Nanobody mutations against a ribonuclease P protein

Target, the ribonuclease P protein component from Syntrophothermus: MLKSDQRLRKRKDFEKVYSKGKKVFGRYLILYVGENAAGKNRYGIVASKKVGKAVIRNKSRRRVREVARTLDSKLRQGYDVIVIVKPLCREADFASVKSDYERLLKRSKLLK

Starting nanobody: EVQLVESGGGLVQAGGSLRLSCVASGISADTEFIAWYRQPPGNERDWVATIIEIFIFYADSVKGRFTVSRDNAKNTLYLQMNSLEPEDTATYYCWDEEEAIWGQGTLVTVSS

Predicted structure:
């Protein structure tokens, strides 16, 4: 689980990342990445209604949060990262989602 | 399977207004994750505005003049463009972030 201070929560913080951040597109995920003033990375996980009903969306978000947790130590710090879960992600295994995320992190220049 | 169709473009005098529509159609189509882009003649596509769920964001060049709204019942996103300037002349496209598809575009010409 990501720690409480690693979760992006405020509407204002989401708005900043969406409007000013860089975006990269993957098979399972979309990333928006923007700098913050917190000195650490914070993560917001978003699943559209196309992913499924609430139970399915929550399961998909939890899996993506776990992927993000496992890779946080490999990243440059000081960024807000919004991860949008695409419908195809619902049926992907953990390793495929992790590989897609790593590819997106490299393209967004967050990997150390 | 998902299609986006823009409409509402045309010729307008500087200072005038137009409202563009982006209609999403097809199985599972919606307007939850849509962006407006524009392509001035001879240039690259520039970001104009994005709606992601409840969040709506604008490029600095259009803030205060352009407004995005949504009619979910019609699967339609609107771009209300006020106080138009010759520099707003472009083909306007909607882009579905999730499906990675473009609409065909609608031409807006602003005369001085």
């Amino acid at each position: 689980m990501l720690k409480s201070d690693q979760r992006l929560r405020k509407r204002k913080d989401f708005e900043k990342v969406y409007s000013k951040g860089k975006k990269v597109f993957g098979r399972y995920l979309i990333l928006y990445v923007g700098e913050n003033a917190a000195g650490k990375n914070r993560y917001g996980i978003v699943a559209s209604k196309k992913v499924g009903k609430a139970v399915i969306r929550n399961k998909s978000r939890r899996r993506v949060r776990e992927v993000a947790r496992t890779l946080d130590s490999k990243l440059r710090q000081g960024y807000d990262v919004i991860v949008i879960v695409k419908p195809l992600c619902r049926e992907a295994d953990f390793a495929s989602v992790k590989s897609d995320y790593e590819r997106l992190l490299k393209r967004s220049k967050l990997l150390k | 399977e998902v299609q986006l169709v823009e409409s509402g473009g045309g010729l307008v005098q500087a200072g005038g207004s137009l409202r563009l529509s982006c209609v999403a159609s097809g199985i599972s189509a919606d307007t939850e994750f849509i962006a407006w882009y524009r392509q001035p003649p001879g240039n690259e596509r520039d970001w104009v505005a994005t709606i992601i769920e409840i969040f709506i964001f604008y490029a600095d060049s259009v803030k205060g003049r352009f407004t995005v709204s949504r009619d979910n019942a019609k699967n339609t996103l609107y771009l209300q463009m006020n106080s138009l300037e010759p520099e707003d002349t472009a083909t306007y496209y909607c882009w579905d972030e999730e499906e990675a598809i473009w609409g065909q575009g609608t031409l807006v010409t602003v005369s001085s």

The target site combines a helical stretch (R11, F14, E15, Y18, S19), strands (K23, F25, Y32, V46, I84), a loop (A47, S48) and the basic residues K49, K50, R61 and K86. Nothing here is measured: all structures and effects on binding are computed predictions. Numbering runs sequentially along each chain, without an antibody scheme. Mutations are always in the nanobody, and each trial is compared with the best design so far, initially the starting sequence.

Trial 1. The starting design has no reliable placement on the target. What does I to S at position 52, in CDR2, do?

Result: It ranks worse. The serine variant has no reliable placement either, so contacts offer no explanation.

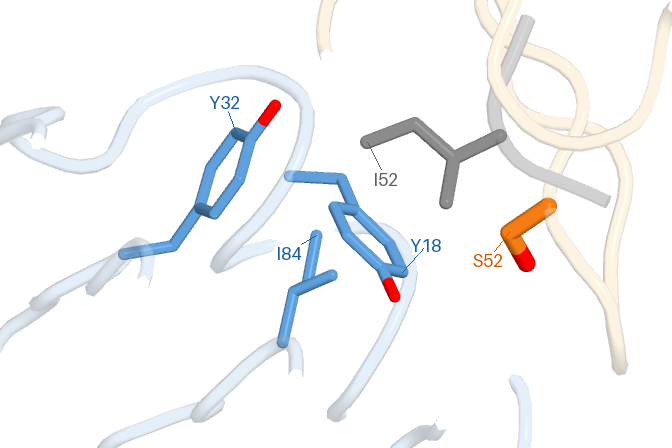
I to S at position 52 near target Y18, Y32 and I84, with the old side chain gray, the new one orange and target residues blue. Only one of the repeated predictions is pictured each time, with dashes for its possible hydrogen bonds; the text goes by what most predictions agree on, which may be fewer bonds.

Trial 2. What about A to E at position 100, in CDR3, where the alanine has no dependable contacts?

Result: Predicted affinity increases, and E100 is carried forward. The nanobody now has a defined position, with E100 lying against the target's F25 and forming a salt bridge to K86. Pairing an acid with this lysine plausibly helps anchor the loop.

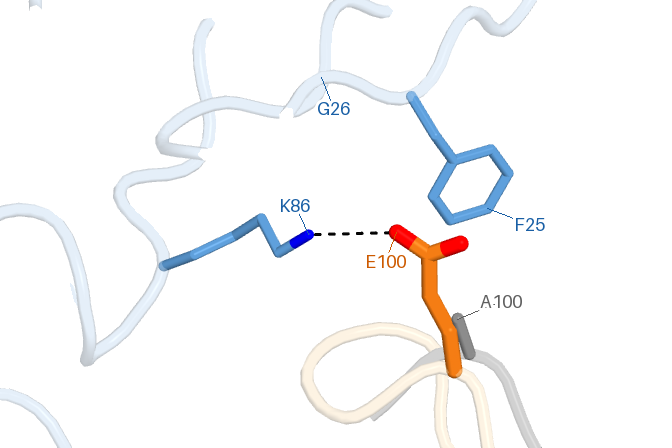
A to E at position 100, with target F25, G26 and K86.

Trial 3. In CDR2, E53 only grazes the target's V46 and A47. How does E to L at position 53 fare?

Result: It ranks far worse, and the complex becomes uncertain. Such faint contacts do not explain the drop, though losing a negative charge may matter against so basic a target.

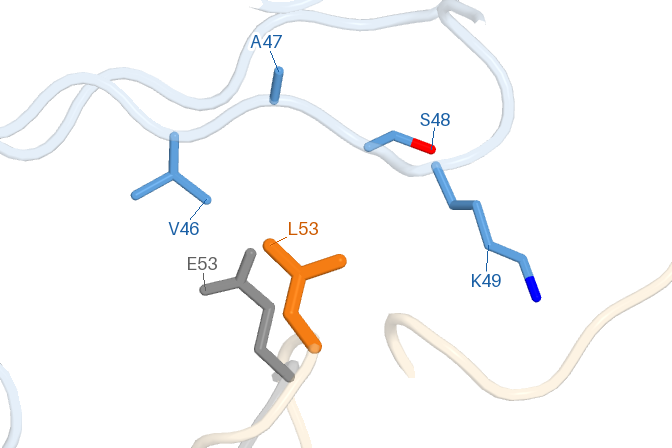
E to L at position 53, with target V46, A47, S48 and K49.

Trial 4. CDR2 takes I to Q at position 52, E to L at position 53 and F to M at position 55. I52 rests on target Y18 and Y32, E53 grazes V46 and A47, and F55 covers R11, F14, E15 and Y18. What follows?

Result: Predicted affinity decreases, with no dependable binding geometry. L53 is a suspect, given trial 3, but the effects cannot be separated.

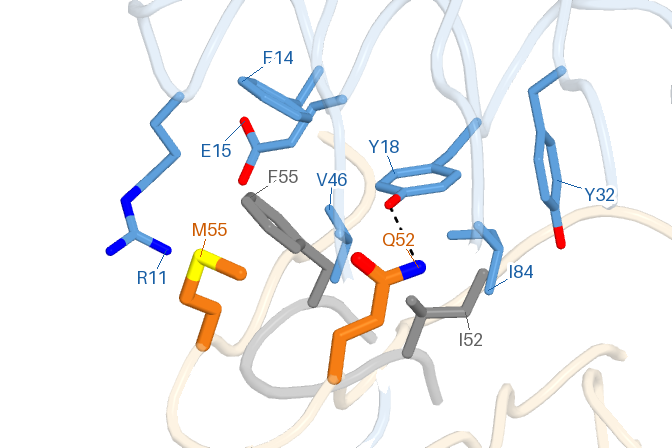
I to Q at position 52 and F to M at position 55, with target residues including F14, Y18 and Y32.

Trial 5. E32 in CDR1 brushes target S48 and K49, I52 rests on Y18 and Y32, and F57 in CDR2 lies against Y18 and S19. What comes of E to D at position 32, I to Q at position 52 and F to L at position 57?

Result: The design ranks far better, and all three mutations are kept. The nanobody shifts. D32 lies against target K49 and hydrogen-bonds to its backbone, Q52 lightly touches F14, Y18 and V46, and L57 settles on F14, E15 and Y18. Framework residue Y37 gains a hydrogen bond to target K23, while E97 loses its salt bridge to that lysine. Smaller side chains at 32 and 57 may permit a better seating, but no single mutation can be credited.

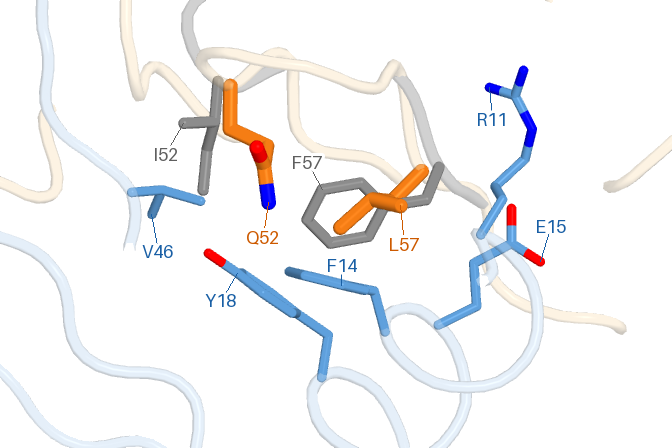
F to L at position 57 and I to Q at position 52, with the old binder laid onto the new pose beside target F14, E15, Y18 and V46.

Trial 6. The backbone of I56, in CDR2, hydrogen-bonds to target R11. How does I to L at position 56 compare?

Result: It ranks worse. L56 only skims target R11 and E15, and the hydrogen bond is gone. Isoleucine branches closer to the backbone, which may suit the shape of this loop.

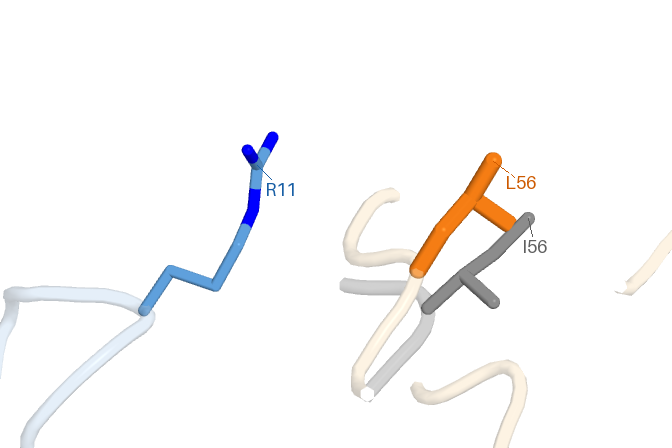
I to L at position 56, with target R11.

Trial 7. E53 now sits against target A47, hydrogen-bonds to its backbone and forms a salt bridge with R61. What does E to L at position 53 do here?

Result: Predicted affinity decreases sharply, and the placement becomes unreliable. Leucine can make neither polar interaction, which is the likely cause.

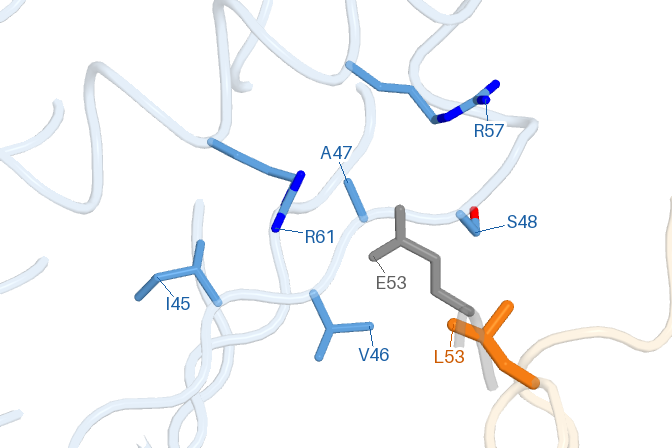
E to L at position 53, with target residues including A47 and R61.

Trial 8. In CDR1, S28 brushes target K50 and F33 lies on V46, A47, S48 and I84; F55 meets K10, R11 and F14. What is the effect of S to G at position 28, F to L at position 33 and F to M at position 55?

Result: The ranking is essentially unchanged, and none is adopted. G28 still brushes target K50, L33 retains V46 and S48, and M55 retains R11. Q52 gains packing against target F14 and V46, while E97 loses a hydrogen bond to Y18. Gains and losses may cancel.

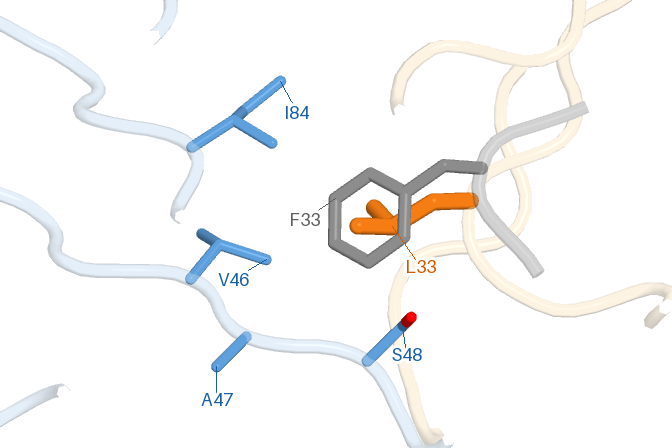
F to L at position 33, with target V46, A47, S48 and I84.

Trial 9. With S28 just reaching target K50, what happens on S to F at position 28?

Result: The variant ranks worse. The ring gains no real contact, and E97 loses its interactions with target Y18, Y32 and I84. The added bulk may disturb the fit indirectly.

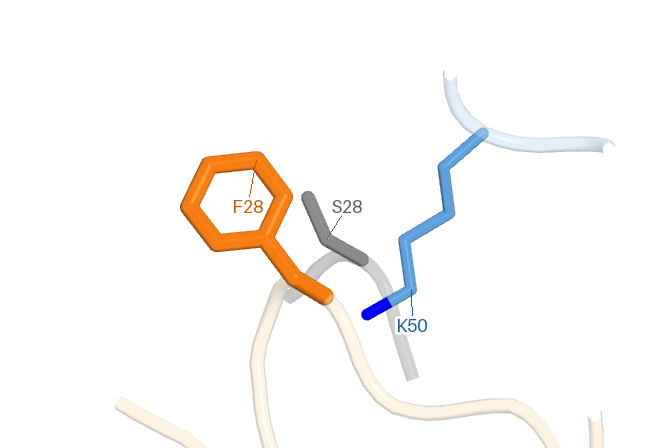
S to F at position 28, with target K50.

Trial 10. I56 makes its backbone hydrogen bond to target R11, L57 rests on F14, E15 and Y18, and W95 in CDR3 lies against F25. How do I to W at position 56, L to W at position 57 and W to Q at position 95 fare?

Result: A large decrease in predicted affinity follows, leaving no trustworthy complex. Adjacent tryptophans could crowd the target helix, and glutamine gives up an aromatic contact, but their shares are unknown.

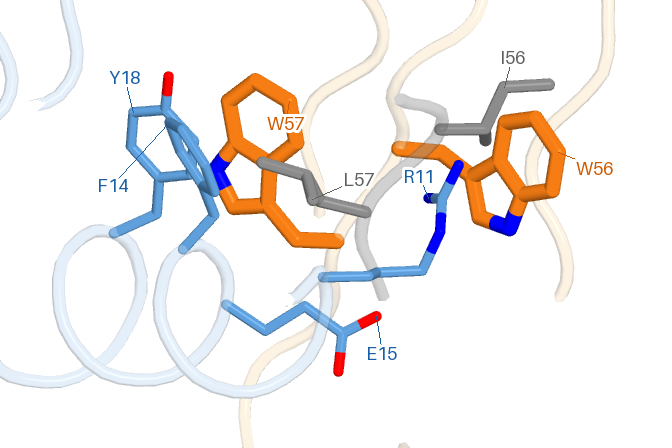
L to W at position 57 and I to W at position 56, with target R11, F14, E15 and Y18.

Trial 11. F33 covers target V46, A47, S48 and I84, the backbone of Y58 hydrogen-bonds to E15, and D96 pairs with K50. What results from F to L at position 33, Y to F at position 58 and D to N at position 96?

Result: The design ranks far worse and cannot be placed reliably. Neutralizing D96 removes a salt bridge, a plausible cause, although that mutation is not isolated.

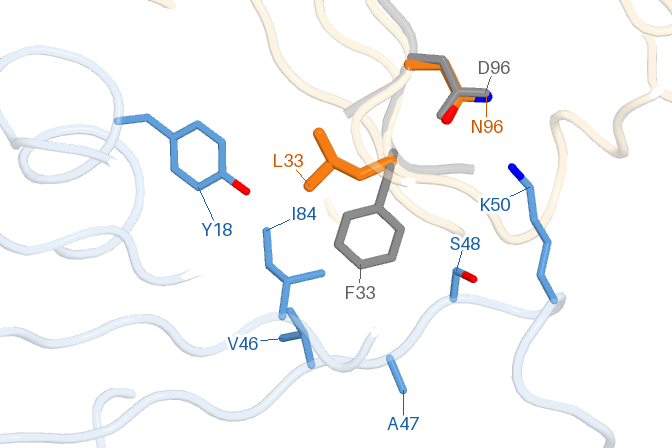
F to L at position 33 and D to N at position 96, with target residues including V46, K50 and I84.

Trial 12. What does F to L at position 33 do alone, replacing the ring that covers target V46, A47, S48 and I84?

Result: Predicted affinity increases, and L33 joins the best design so far. Leucine keeps contact with target V46, S48 and I84. D30 gains a salt bridge to target K49 and Q52 packs against V46, though D32 loses its hydrogen bond to K49. A smaller hydrophobic side chain seems to fit this patch while letting its neighbors adjust. The loss in trial 11 therefore probably involves the other mutations.

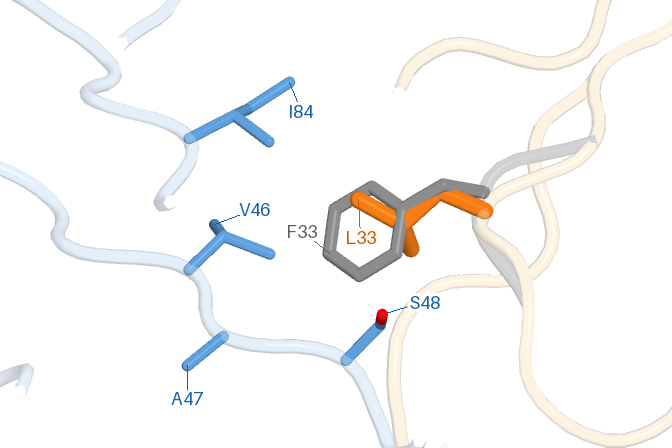
F to L at position 33, with target V46, A47, S48 and I84.

Trial 13. I34, in CDR1, has no consistent contact with the target. Does I to M at position 34 matter?

Result: It ranks worse. Methionine makes no consistent contact either, so the cause may be packing within the nanobody.

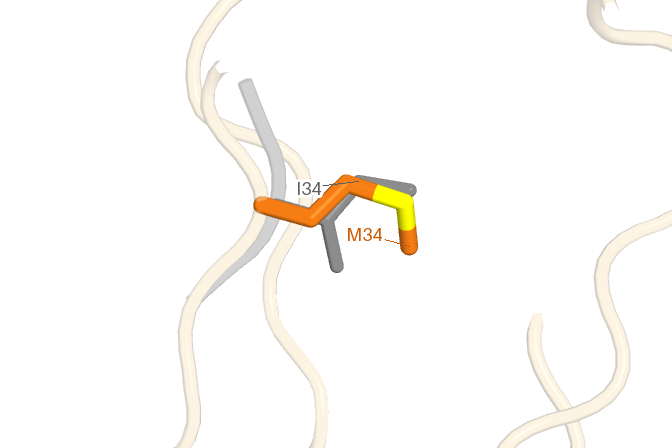
I to M at position 34, with no target residue close enough to draw.

Trial 14. F55 by now makes no lasting target contact. What about F to M at position 55 by itself?

Result: Predicted affinity stays about level, and F55 remains. M55 reaches target R11, but that contact appears to add little.

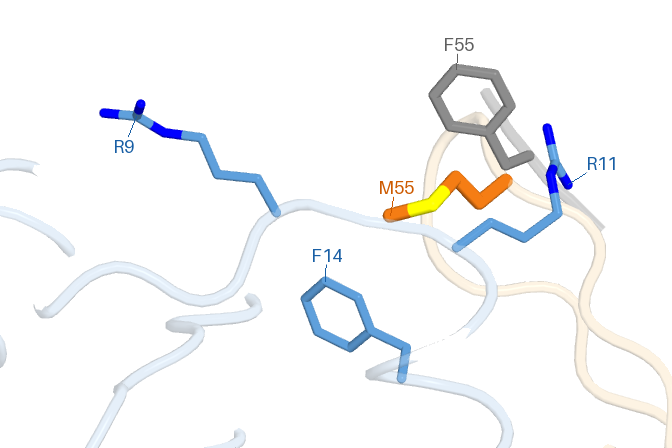
F to M at position 55, with target R9, R11 and F14.

Trial 15. In this design E53 forms a salt bridge with target R61. How does E to L at position 53 compare?

Result: The variant ranks far worse. L53 leans on target K49, but the R61 bridge disappears, as does the one between D30 and target K49. Nonpolar contact apparently cannot replace these charge pairs.

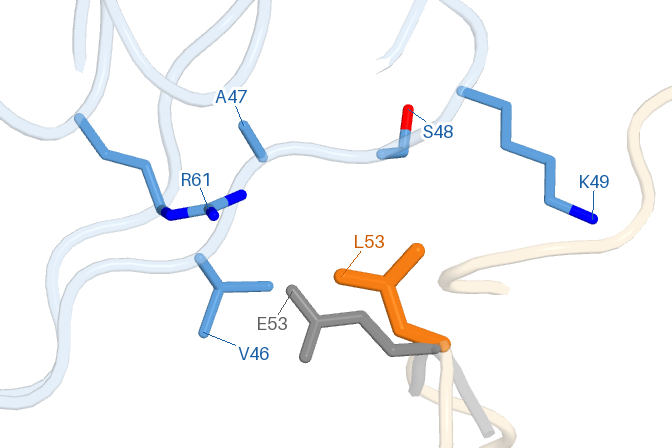
E to L at position 53, with target residues including K49 and R61.

Trial 16. What if the same partner of target R61 is changed by E to A at position 53?

Result: Predicted affinity decreases steeply, and the placement is uncertain. Since small and large nonpolar residues both lose, the missing carboxylate is a likelier cause than crowding.

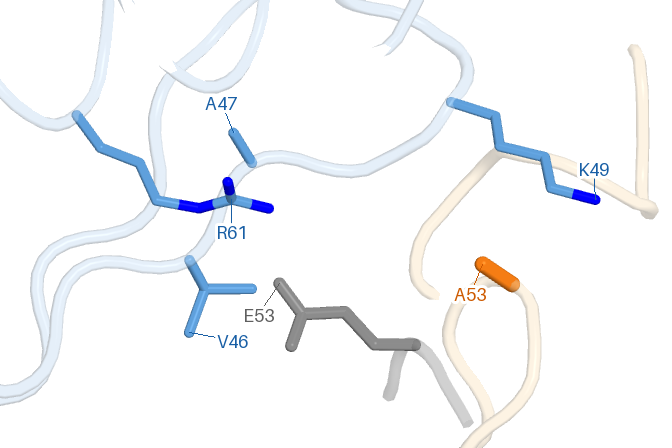
E to A at position 53, with target V46, A47, K49 and R61.

Trial 17. S28 now has no persistent target contact. What does S to G at position 28 do alone?

Result: It ranks worse. G28 brushes target K50 and D32 regains its hydrogen bond to K49, but the D30 bridge to target K49 and a Q52 hydrogen bond to target Y18 are lost. Glycine may loosen CDR1.

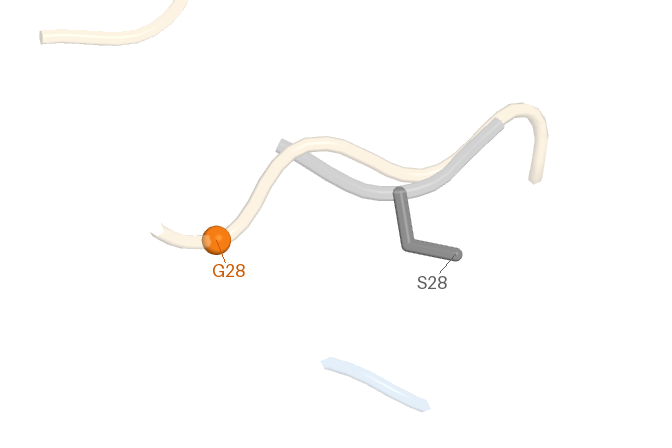
S to G at position 28, with no target residue close enough to draw.

Trial 18. T31 makes backbone hydrogen bonds with target S48, K49 and K50, D32 pairs with K50, and E97 lies on Y32 and I84, hydrogen-bonding to the tyrosine. What follows T to E at position 31, D to W at position 32 and E to Y at position 97?

Result: Predicted affinity decreases. E31 only skims target residues 48 to 50, and W32 makes no steady contact. Y97 rests on target Y18, Y32 and I84 without the hydrogen bond. Lost polar interactions probably outweigh the aromatic packing, though no mutation is tested separately.

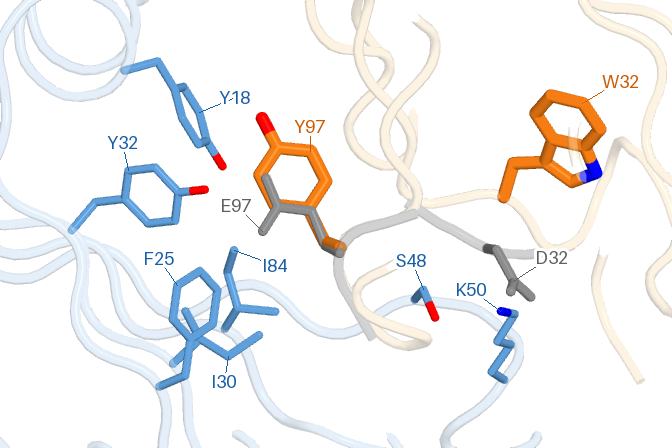
E to Y at position 97 and D to W at position 32, with target residues including Y18, Y32, K50 and I84.

Trial 19. I56 now only grazes target R11. How does I to L at position 56 fare in this setting?

Result: It ranks worse. L56 skims target R11 and E15, while D30 trades its salt bridge with target K49 for packing against K50. With no hydrogen bond at 56 to lose this time, an effect on loop shape better fits both leucine trials.

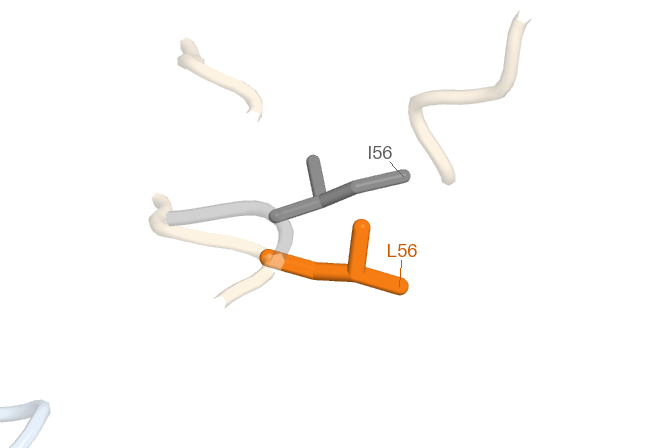
I to L at position 56, with no target residue close enough to draw.

The overall best comes from trial 12 and carries D32, L33, Q52, L57 and E100. It ranks far better than the start and has a confidently predicted interface.

Final nanobody: EVQLVESGGGLVQAGGSLRLSCVASGISADTDLIAWYRQPPGNERDWVATIQEIFILYADSVKGRFTVSRDNAKNTLYLQMNSLEPEDTATYYCWDEEEEIWGQGTLVTVSS

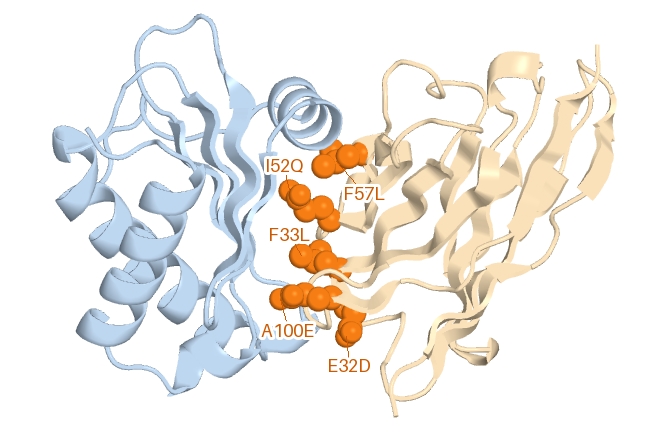
The whole final complex, with the target pale blue, the binder pale orange and side chains that differ from the start as orange spheres.

Against this target, the predictions favor acidic side chains facing its basic residues. The best-supported are the nanobody's E53 opposite target R61 and E100 opposite K86. In the final model, D30 also pairs with target K49, D32 and E99 pair with K50, and T31 holds the target's 48 to 50 stretch through backbone hydrogen bonds.

The favored packing uses medium-sized hydrophobic residues: L33 on target V46, S48 and I84, and L57 on the helix around F14 and Y18. Aromatic W47 meets that helix too, and W95 meets target F25. Polar Q52 and E97 hydrogen-bond to the target's Y18 and Y32, respectively. Of these, only L33 is supported by a gain from a single mutation.

The predictions disfavor removing the acid at 53, replacing S28 with glycine or phenylalanine, and swapping I34 for methionine or I56 for leucine, even though the last three positions make little contact. Combinations that add tryptophans at 32 or at 56 and 57, or neutralize D96, also lose. Position 55 accepts either phenylalanine or methionine.